Designing a nanobody against a phage baseplate plug protein

The target is a phage baseplate plug family protein from Vibrio harveyi: MIQRIPIEVLPNQSLEVLLGGRRYSLSIKCIGDSMAITIVRDDVTIIEGLIIPANEPLIPYKYLEDGNFVMRSDGDEIPYYENFGSSVRLLWVSQDELEQVRGSN

The starting nanobody, numbered sequentially along its chain: QVQLVESGGGLAQAGGSLRLSCAASGRTSSIKAMAWFRQPPGKEREFVAAGLTDRPISYYADSVKGRFTISRDNAKNTVYLQMNSLKPEDTAVYYCAAGLRELQYRPESYDYWGQGTQVTVSS

Predicted complex (target, then binder):
């Protein structure tokens, strides 16, 4: 399952969401010309202050992965808050969907 | 037509808690987001928290993150704002709003408003 998570055209914002049976707290902040994200899952910080890459899973380690987030960016542009909701969108991808896309060999 | 009725406001001491309620009635099926705004004395209305009606996603202003929680009772078409660790700067008239779009931080983007409930936090 892939789910779009609405985010506003704002340099700083915080949201809480239930995904895949887990409670996430996301904090998105503008740092210079880049966006950074902190991901807390079930009250445990799993990603802190990550400079958000375009089109790559935000949780980089498989042992932490139970679903993942991707900041989808058209043309591989560096994600920036002025483009949230248009060329830049935050997606949740379920673990089942990730495994299907990656192939199980 | 959607009508919103707030309740639960009142006086609290710093460090205390209050829970606000907002009951929605009328043609509520088109509502995509419900939000709380507040207007401190002599200031403009400001965003507090919002929740989507069809997904478990909630949004918070930095000033209330970690202290306030928005929640929803689908059976009653009611949204709540649990306010913990209250501070004197939380003193304001609190307004419930409902909108036809998913996420809007600006008050002018909300289509329906309640009459407001006063929250006063003394030191």
């Amino acid at each position: 399952m892939i789910q779009r998570i609405p985010i506003e055209v704002l340099p700083n914002q915080s949201l809480e969401v239930l995904l895949g049976g887990r409670r996430y707290s996301l904090s998105i902040k503008c740092i210079g010309d880049s966006m950074a994200i902190t991901i807390v899952r079930d009250d445990v910080t799993i990603i802190e202050g990550l400079i958000i890459p375009a089109n790559e899973p935000l949780i980089p380690y498989k042992y932490l992965e139970d679903g993942n987030f991707v900041m989808r960016s058209d043309g591989d542009e560096i994600p920036y808050y002025e483009n949230f909701g248009s060329s830049v969108r935050l997606l949740w991808v379920s673990q089942d969907e990730l495994e299907q896309v990656r192939g199980s060999n | 037509q959607v009508q919103l009725v707030e309740s639960g406001g009142g006086l609290a001491q710093a460090g205390g808690s209050l829970r606000l309620s907002c009951a929605a009635s009328g043609r509520t099926s088109s509502i995509k987001a419900m939000a709380w705004f507040r207007q401190p004395p002599g200031k403009e209305r400001e965003f507090v928290a919002a929740g989507l009606t069809d997904r478990p996603i909630s949004y918070y202003a930095d000033s209330v993150k970690g202290r306030f929680t928005i929640s929803r009772d689908n059976a009653k078409n009611t949204v709540y704002l649990q306010m913990n660790s209250l501070k004197p700067e939380d003193t304001a008239v609190y307004y419930c709003a409902a909108g036809l779009r998913e996420l809007q931080y600006r008050p002018e983007s909300y289509d329906y408003w309640g009459q407001g409930t006063q929250v006063t936090v003394s030191s």

Every structure and outcome here comes from a model's prediction rather than an experiment.

Does R55F/P56W give the binder a tighter, looser or unchanged hold? Much looser, by prediction. In the binder's CDR2 loop, R55 hydrogen bonds to the backbone of target R4 despite their like charges, while P56 rests against target L18 and shares a backbone hydrogen bond with it. The two aromatics remove the repulsion but add bulk, and the mutant finds no reliable placement on the target.

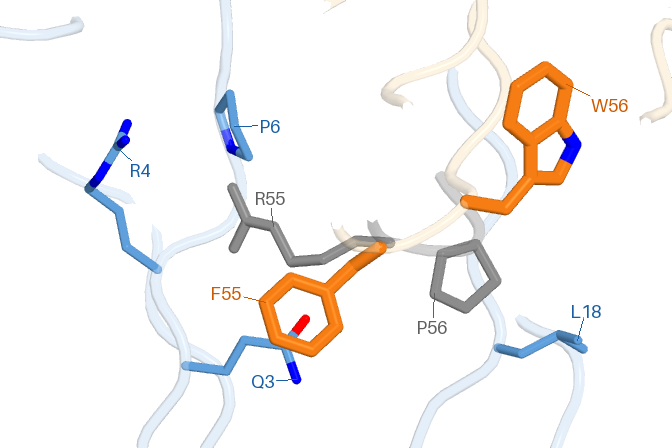
R55F/P56W laid onto the parent's pose near target Q3, R4, P6 and L18, with old side chains gray, new ones orange and target residues blue. Dashes in these pictures mark polar contacts in a single prediction; the description keeps to bonds found in a majority of the models.

Would L52M/P56L/Y59L/L103F make the binder better? Probably not; it looks far worse in the model. Binder L52, Y59 and L103 all touch target P6, and Y59 also hydrogen bonds to its backbone, which a leucine side chain cannot do. No convincing complex forms, though the blame cannot be assigned to any one change.

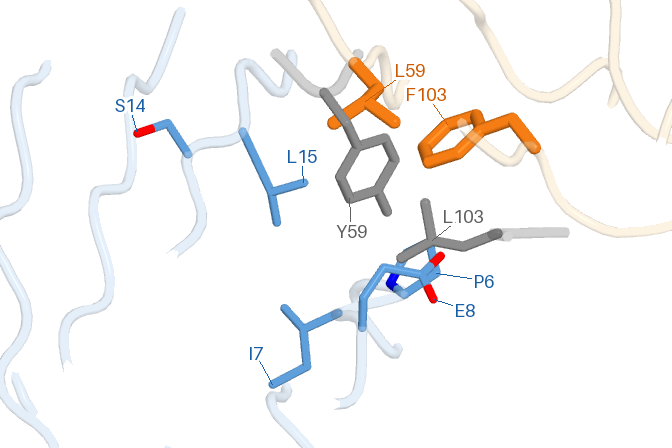
L103F and Y59L beside target P6, I7, E8, S14 and L15.

Would you keep R55F alone or drop it? Drop it; predicted binding suffers badly. Phenylalanine cannot make arginine's hydrogen bond to target R4, and the binder's position becomes uncertain. Removing the like charge is apparently not enough in this sequence.

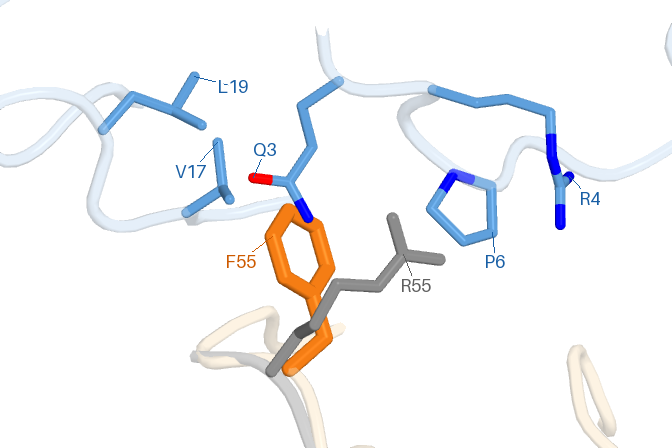
R55F among target Q3, R4, P6, V17 and L19.

Is the Y59W mutant a weaker or stronger partner? Far weaker, the prediction suggests, with no dependable pose. Binder Y59 lies against target P6 and L15 while hydrogen bonding to the P6 backbone. Tryptophan is larger and carries its donor elsewhere, so it may be unable to do both jobs.

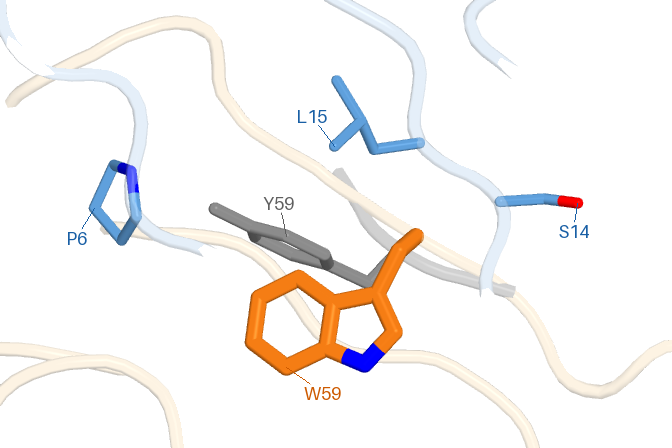
Y59W laid onto the parent's pose beside target P6, S14 and L15.

What's the likely effect of R55F/P56W/E102D/L103K? A large predicted gain in binding, making this the new parent sequence. F55 settles against target M1, Q3, V17 and L19, a mostly nonpolar patch that suits a phenyl ring. W56 gives up target L18 and only grazes V17, but binder I57 now also reaches target I5 and L15, and binder S58 adds a hydrogen bond to the target E16 backbone.

In CDR3, D102 keeps the salt bridge to target R4, while K103 touches only E8 where leucine covered target P6, I7 and E8. Since R55F/P56W fares poorly by itself, one or both CDR3 changes seem to be needed here, perhaps to let CDR2 sit differently.

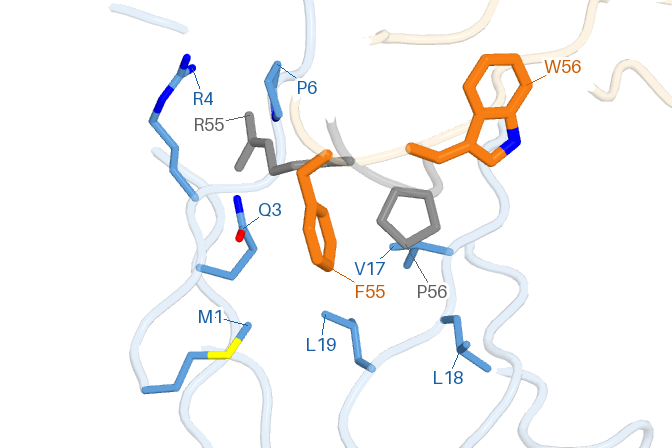
R55F and P56W with target M1, Q3, R4, V17, L18 and L19.

What's the verdict on L52N/F55L/W56P/Y105F: tighter, looser or the same? Much looser, as modelled, and without a clear binding position. The mutant puts a polar group beside target P6, shrinks the side chain on the V17/L19 patch, restores proline at binder position 56 and removes a hydroxyl near target Q13. Any of these could contribute.

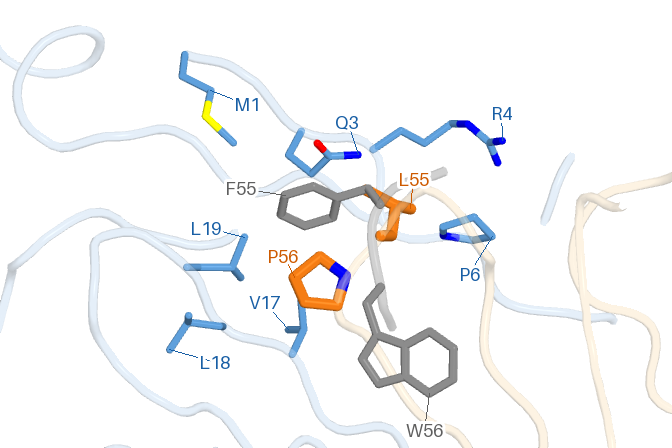
F55L and W56P laid onto the parent's pose near target M1, Q3, V17, L18 and L19.

Would L52I/D102Y improve the binder? Probably not; the prediction is far worse. Tyrosine cannot replace D102's salt bridge to target R4, and isoleucine alters the shape offered to target P6. The lost charge is a plausible cause, but there is no trustworthy structure to separate the two effects.

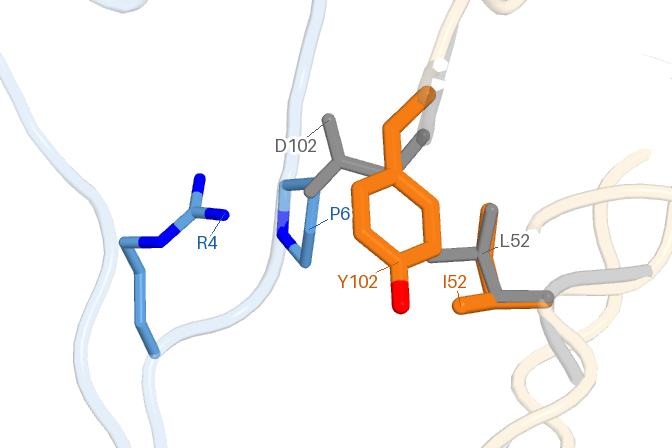
D102Y and L52I laid onto the parent's pose beside target R4 and P6.

Would you keep or drop L100R? Drop it; computed binding falls sharply. Neither leucine nor arginine makes a lasting target contact from this CDR3 position, yet the binder shifts on the target. Direct contacts do not explain the loss.

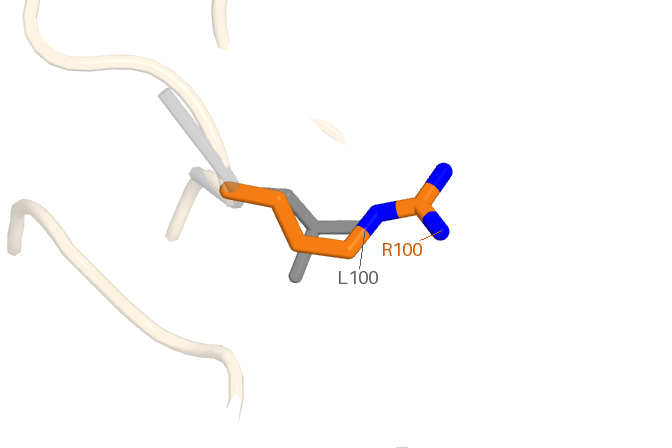
L100R with the old binder laid onto the new pose and no target residue close enough to draw.

Does Y105F make a weaker or stronger partner? Much weaker, it appears from the model. Binder Y105 lies against target E8, L10 and Q13, with a backbone hydrogen bond to E8. Removing just its hydroxyl leaves no well-defined complex, hinting that this partly polar surface prefers a ring with a polar group.

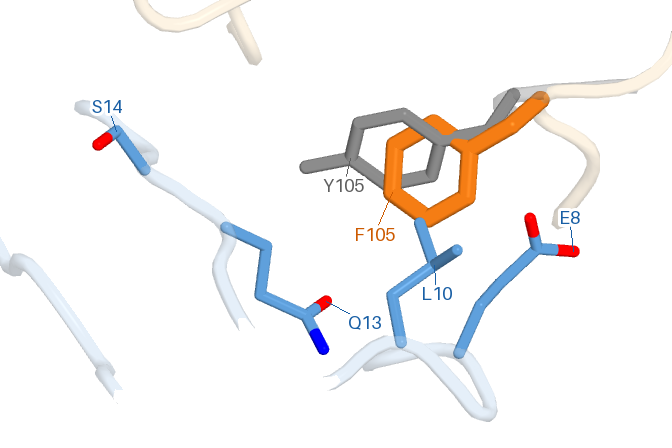
Y105F laid onto the parent's pose near target E8, L10, Q13 and S14.

What is L52N/F55Y/I57L/Y59F likely to do? Cause a large loss in predicted binding. All four changes affect CDR2 contacts: L52 and Y59 with target P6, F55 with the nonpolar patch, and I57 with target I5, L15 and V17. The mutant cannot be placed reliably, so their individual effects stay unknown.

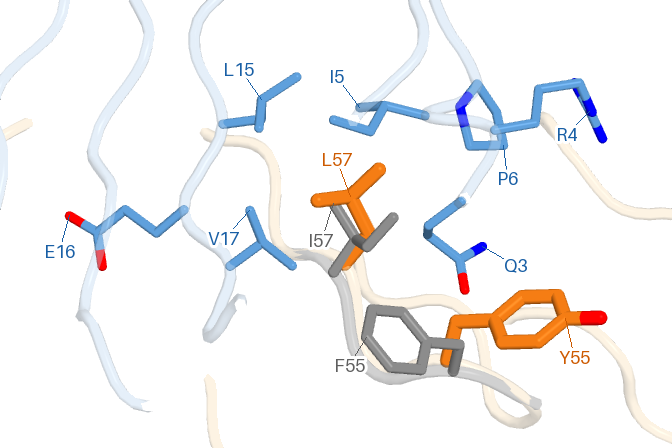
F55Y and I57L laid onto the parent's pose near target Q3, I5, L15 and V17.

Is binding tighter, looser or the same with S109Y? Tighter, by prediction, and this becomes the parent sequence. The short CDR3 serine has no consistent contact, whereas tyrosine reaches target E8, leaning on it and forming a hydrogen bond. Binder D102 also picks up target P6. These gains seem to outweigh what is lost at E8: the contact from binder K103 and the backbone hydrogen bonds from Q104 and Y105.

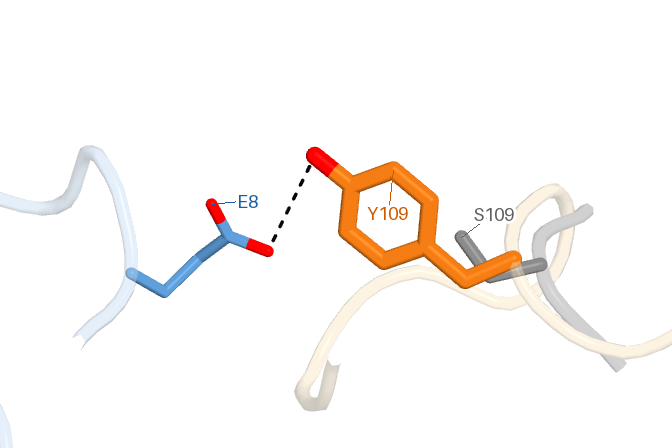
S109Y beside target E8.

Would F55Q/S58Y/Y59F/Y109A make a better binder? Probably not; it is expected to be far worse. Q55 trades the nonpolar patch for a hydrogen bond to target Q3, and Y58 keeps only the backbone pairing with target E16. F59 loses the hydrogen bond to target P6, and A109 falls short of target E8. Binder W56 gains contacts along target E16 to L18, but the salt bridge to R4 disappears, as do contacts from binder L52 to P6 and I57 to I5.

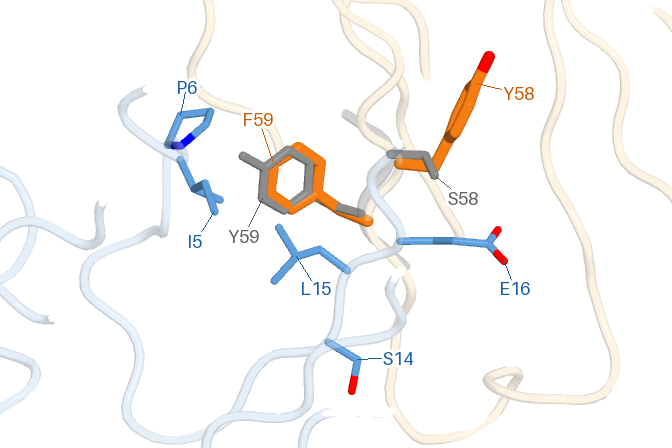
Y59F and S58Y with target I5, P6, S14, L15 and E16.

Is Q104S one to keep or drop? Drop it; modelled binding suffers. Binder Q104 rests against target E8, whereas serine makes a backbone hydrogen bond there instead, and binder D102 loses touch with target P6. The new bond apparently does not make up for the lost packing.

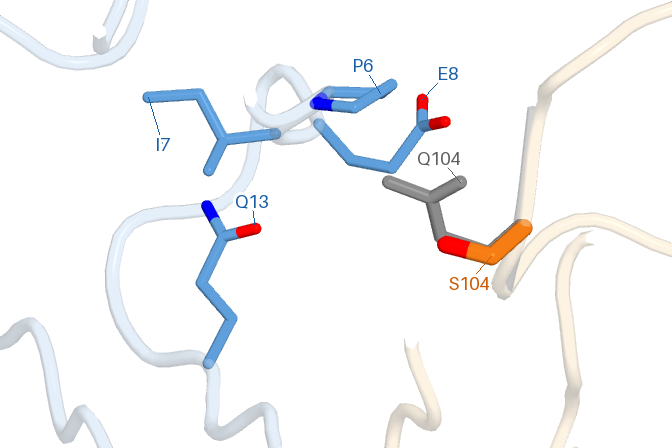
Q104S near target P6, I7, E8 and Q13.

Is F55I/W56E/S58T/Y105L a weaker or stronger partner? Far weaker, according to the prediction, with no settled pose. Three aromatic rings go, including those against target V17/L19 and E8/L10, and threonine adds a branch beside target E16. Reduced coverage of the target may matter, but no single change is isolated.

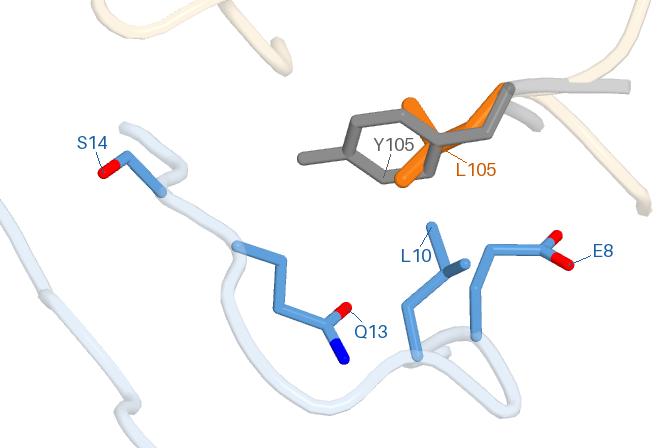
Y105L beside target E8, L10, Q13 and S14.

What effect would you expect from Y59F/Y105D? A steep drop in predicted binding. F59 lacks the hydroxyl that bonds to the target P6 backbone, and D105 replaces a ring against target L10 with a negative charge near acidic E8. Either could explain why no credible complex emerges.

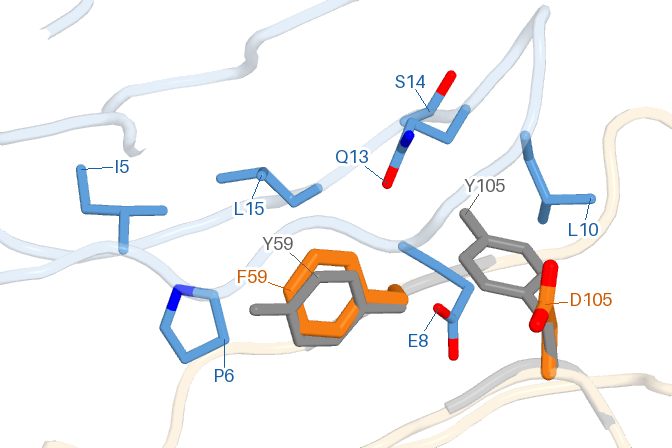
Y59F/Y105D laid onto the parent's pose near target P6, E8, L10 and L15.

What's the verdict on D102E/Y105H: tighter, looser or the same? Tighter, the model predicts, and both changes are kept. E102 restores the starting residue and holds the same contacts with target R4 and P6. H105 stays against target L10, gives up Q13 and S14, and hydrogen bonds to E8 through both backbone and side chain. Binder Q104 regains its backbone bond to E8, while R106 and Y109 lose hydrogen bonds to target V9 and E8, respectively. Histidine's polar ring plausibly suits E8, though either change could drive the gain.

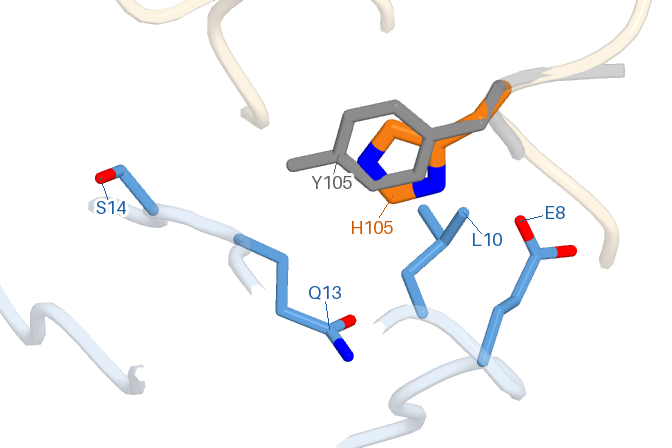
Y105H with target E8, L10, Q13 and S14.

This mutant is the best design overall, carrying R55F/P56W/L103K/Y105H/S109Y and predicted to bind far better than the start: QVQLVESGGGLAQAGGSLRLSCAASGRTSSIKAMAWFRQPPGKEREFVAAGLTDFWISYYADSVKGRFTISRDNAKNTVYLQMNSLKPEDTAVYYCAAGLREKQHRPEYYDYWGQGTQVTVSS

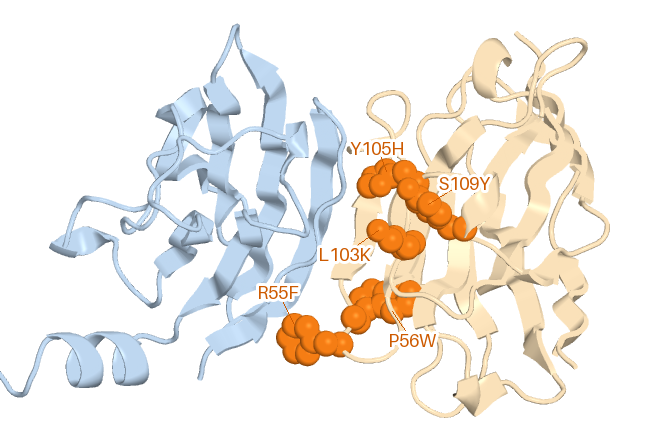
The final complex, with the target pale blue, the binder pale orange and side chains that differ from the start as orange spheres.

The predictions favor a binder that pairs with the target's strand, joining the backbones of binder S58 and Y60 to target E16 and S14, with framework K65 also bonding to S14. Nonpolar side chains fill in alongside: binder L52 on target P6, I57 on I5, L15 and V17, and F55 on V17 and L19, although F55 is favored only with accompanying changes. Position 59 appears to want tyrosine, which both packs and hydrogen bonds at target P6.

In CDR3, the predictions favor an acid at 102 facing target R4, and glutamine at 104, a polar ring at 105 and tyrosine at 109 gathered around target E8. They argue against tryptophan at 59, arginine at 100, serine at 104 and phenylalanine at 105. Every mutant lacking the hydroxyl at 59 or the acid at 102 also fares much worse, though most of those carry other changes too.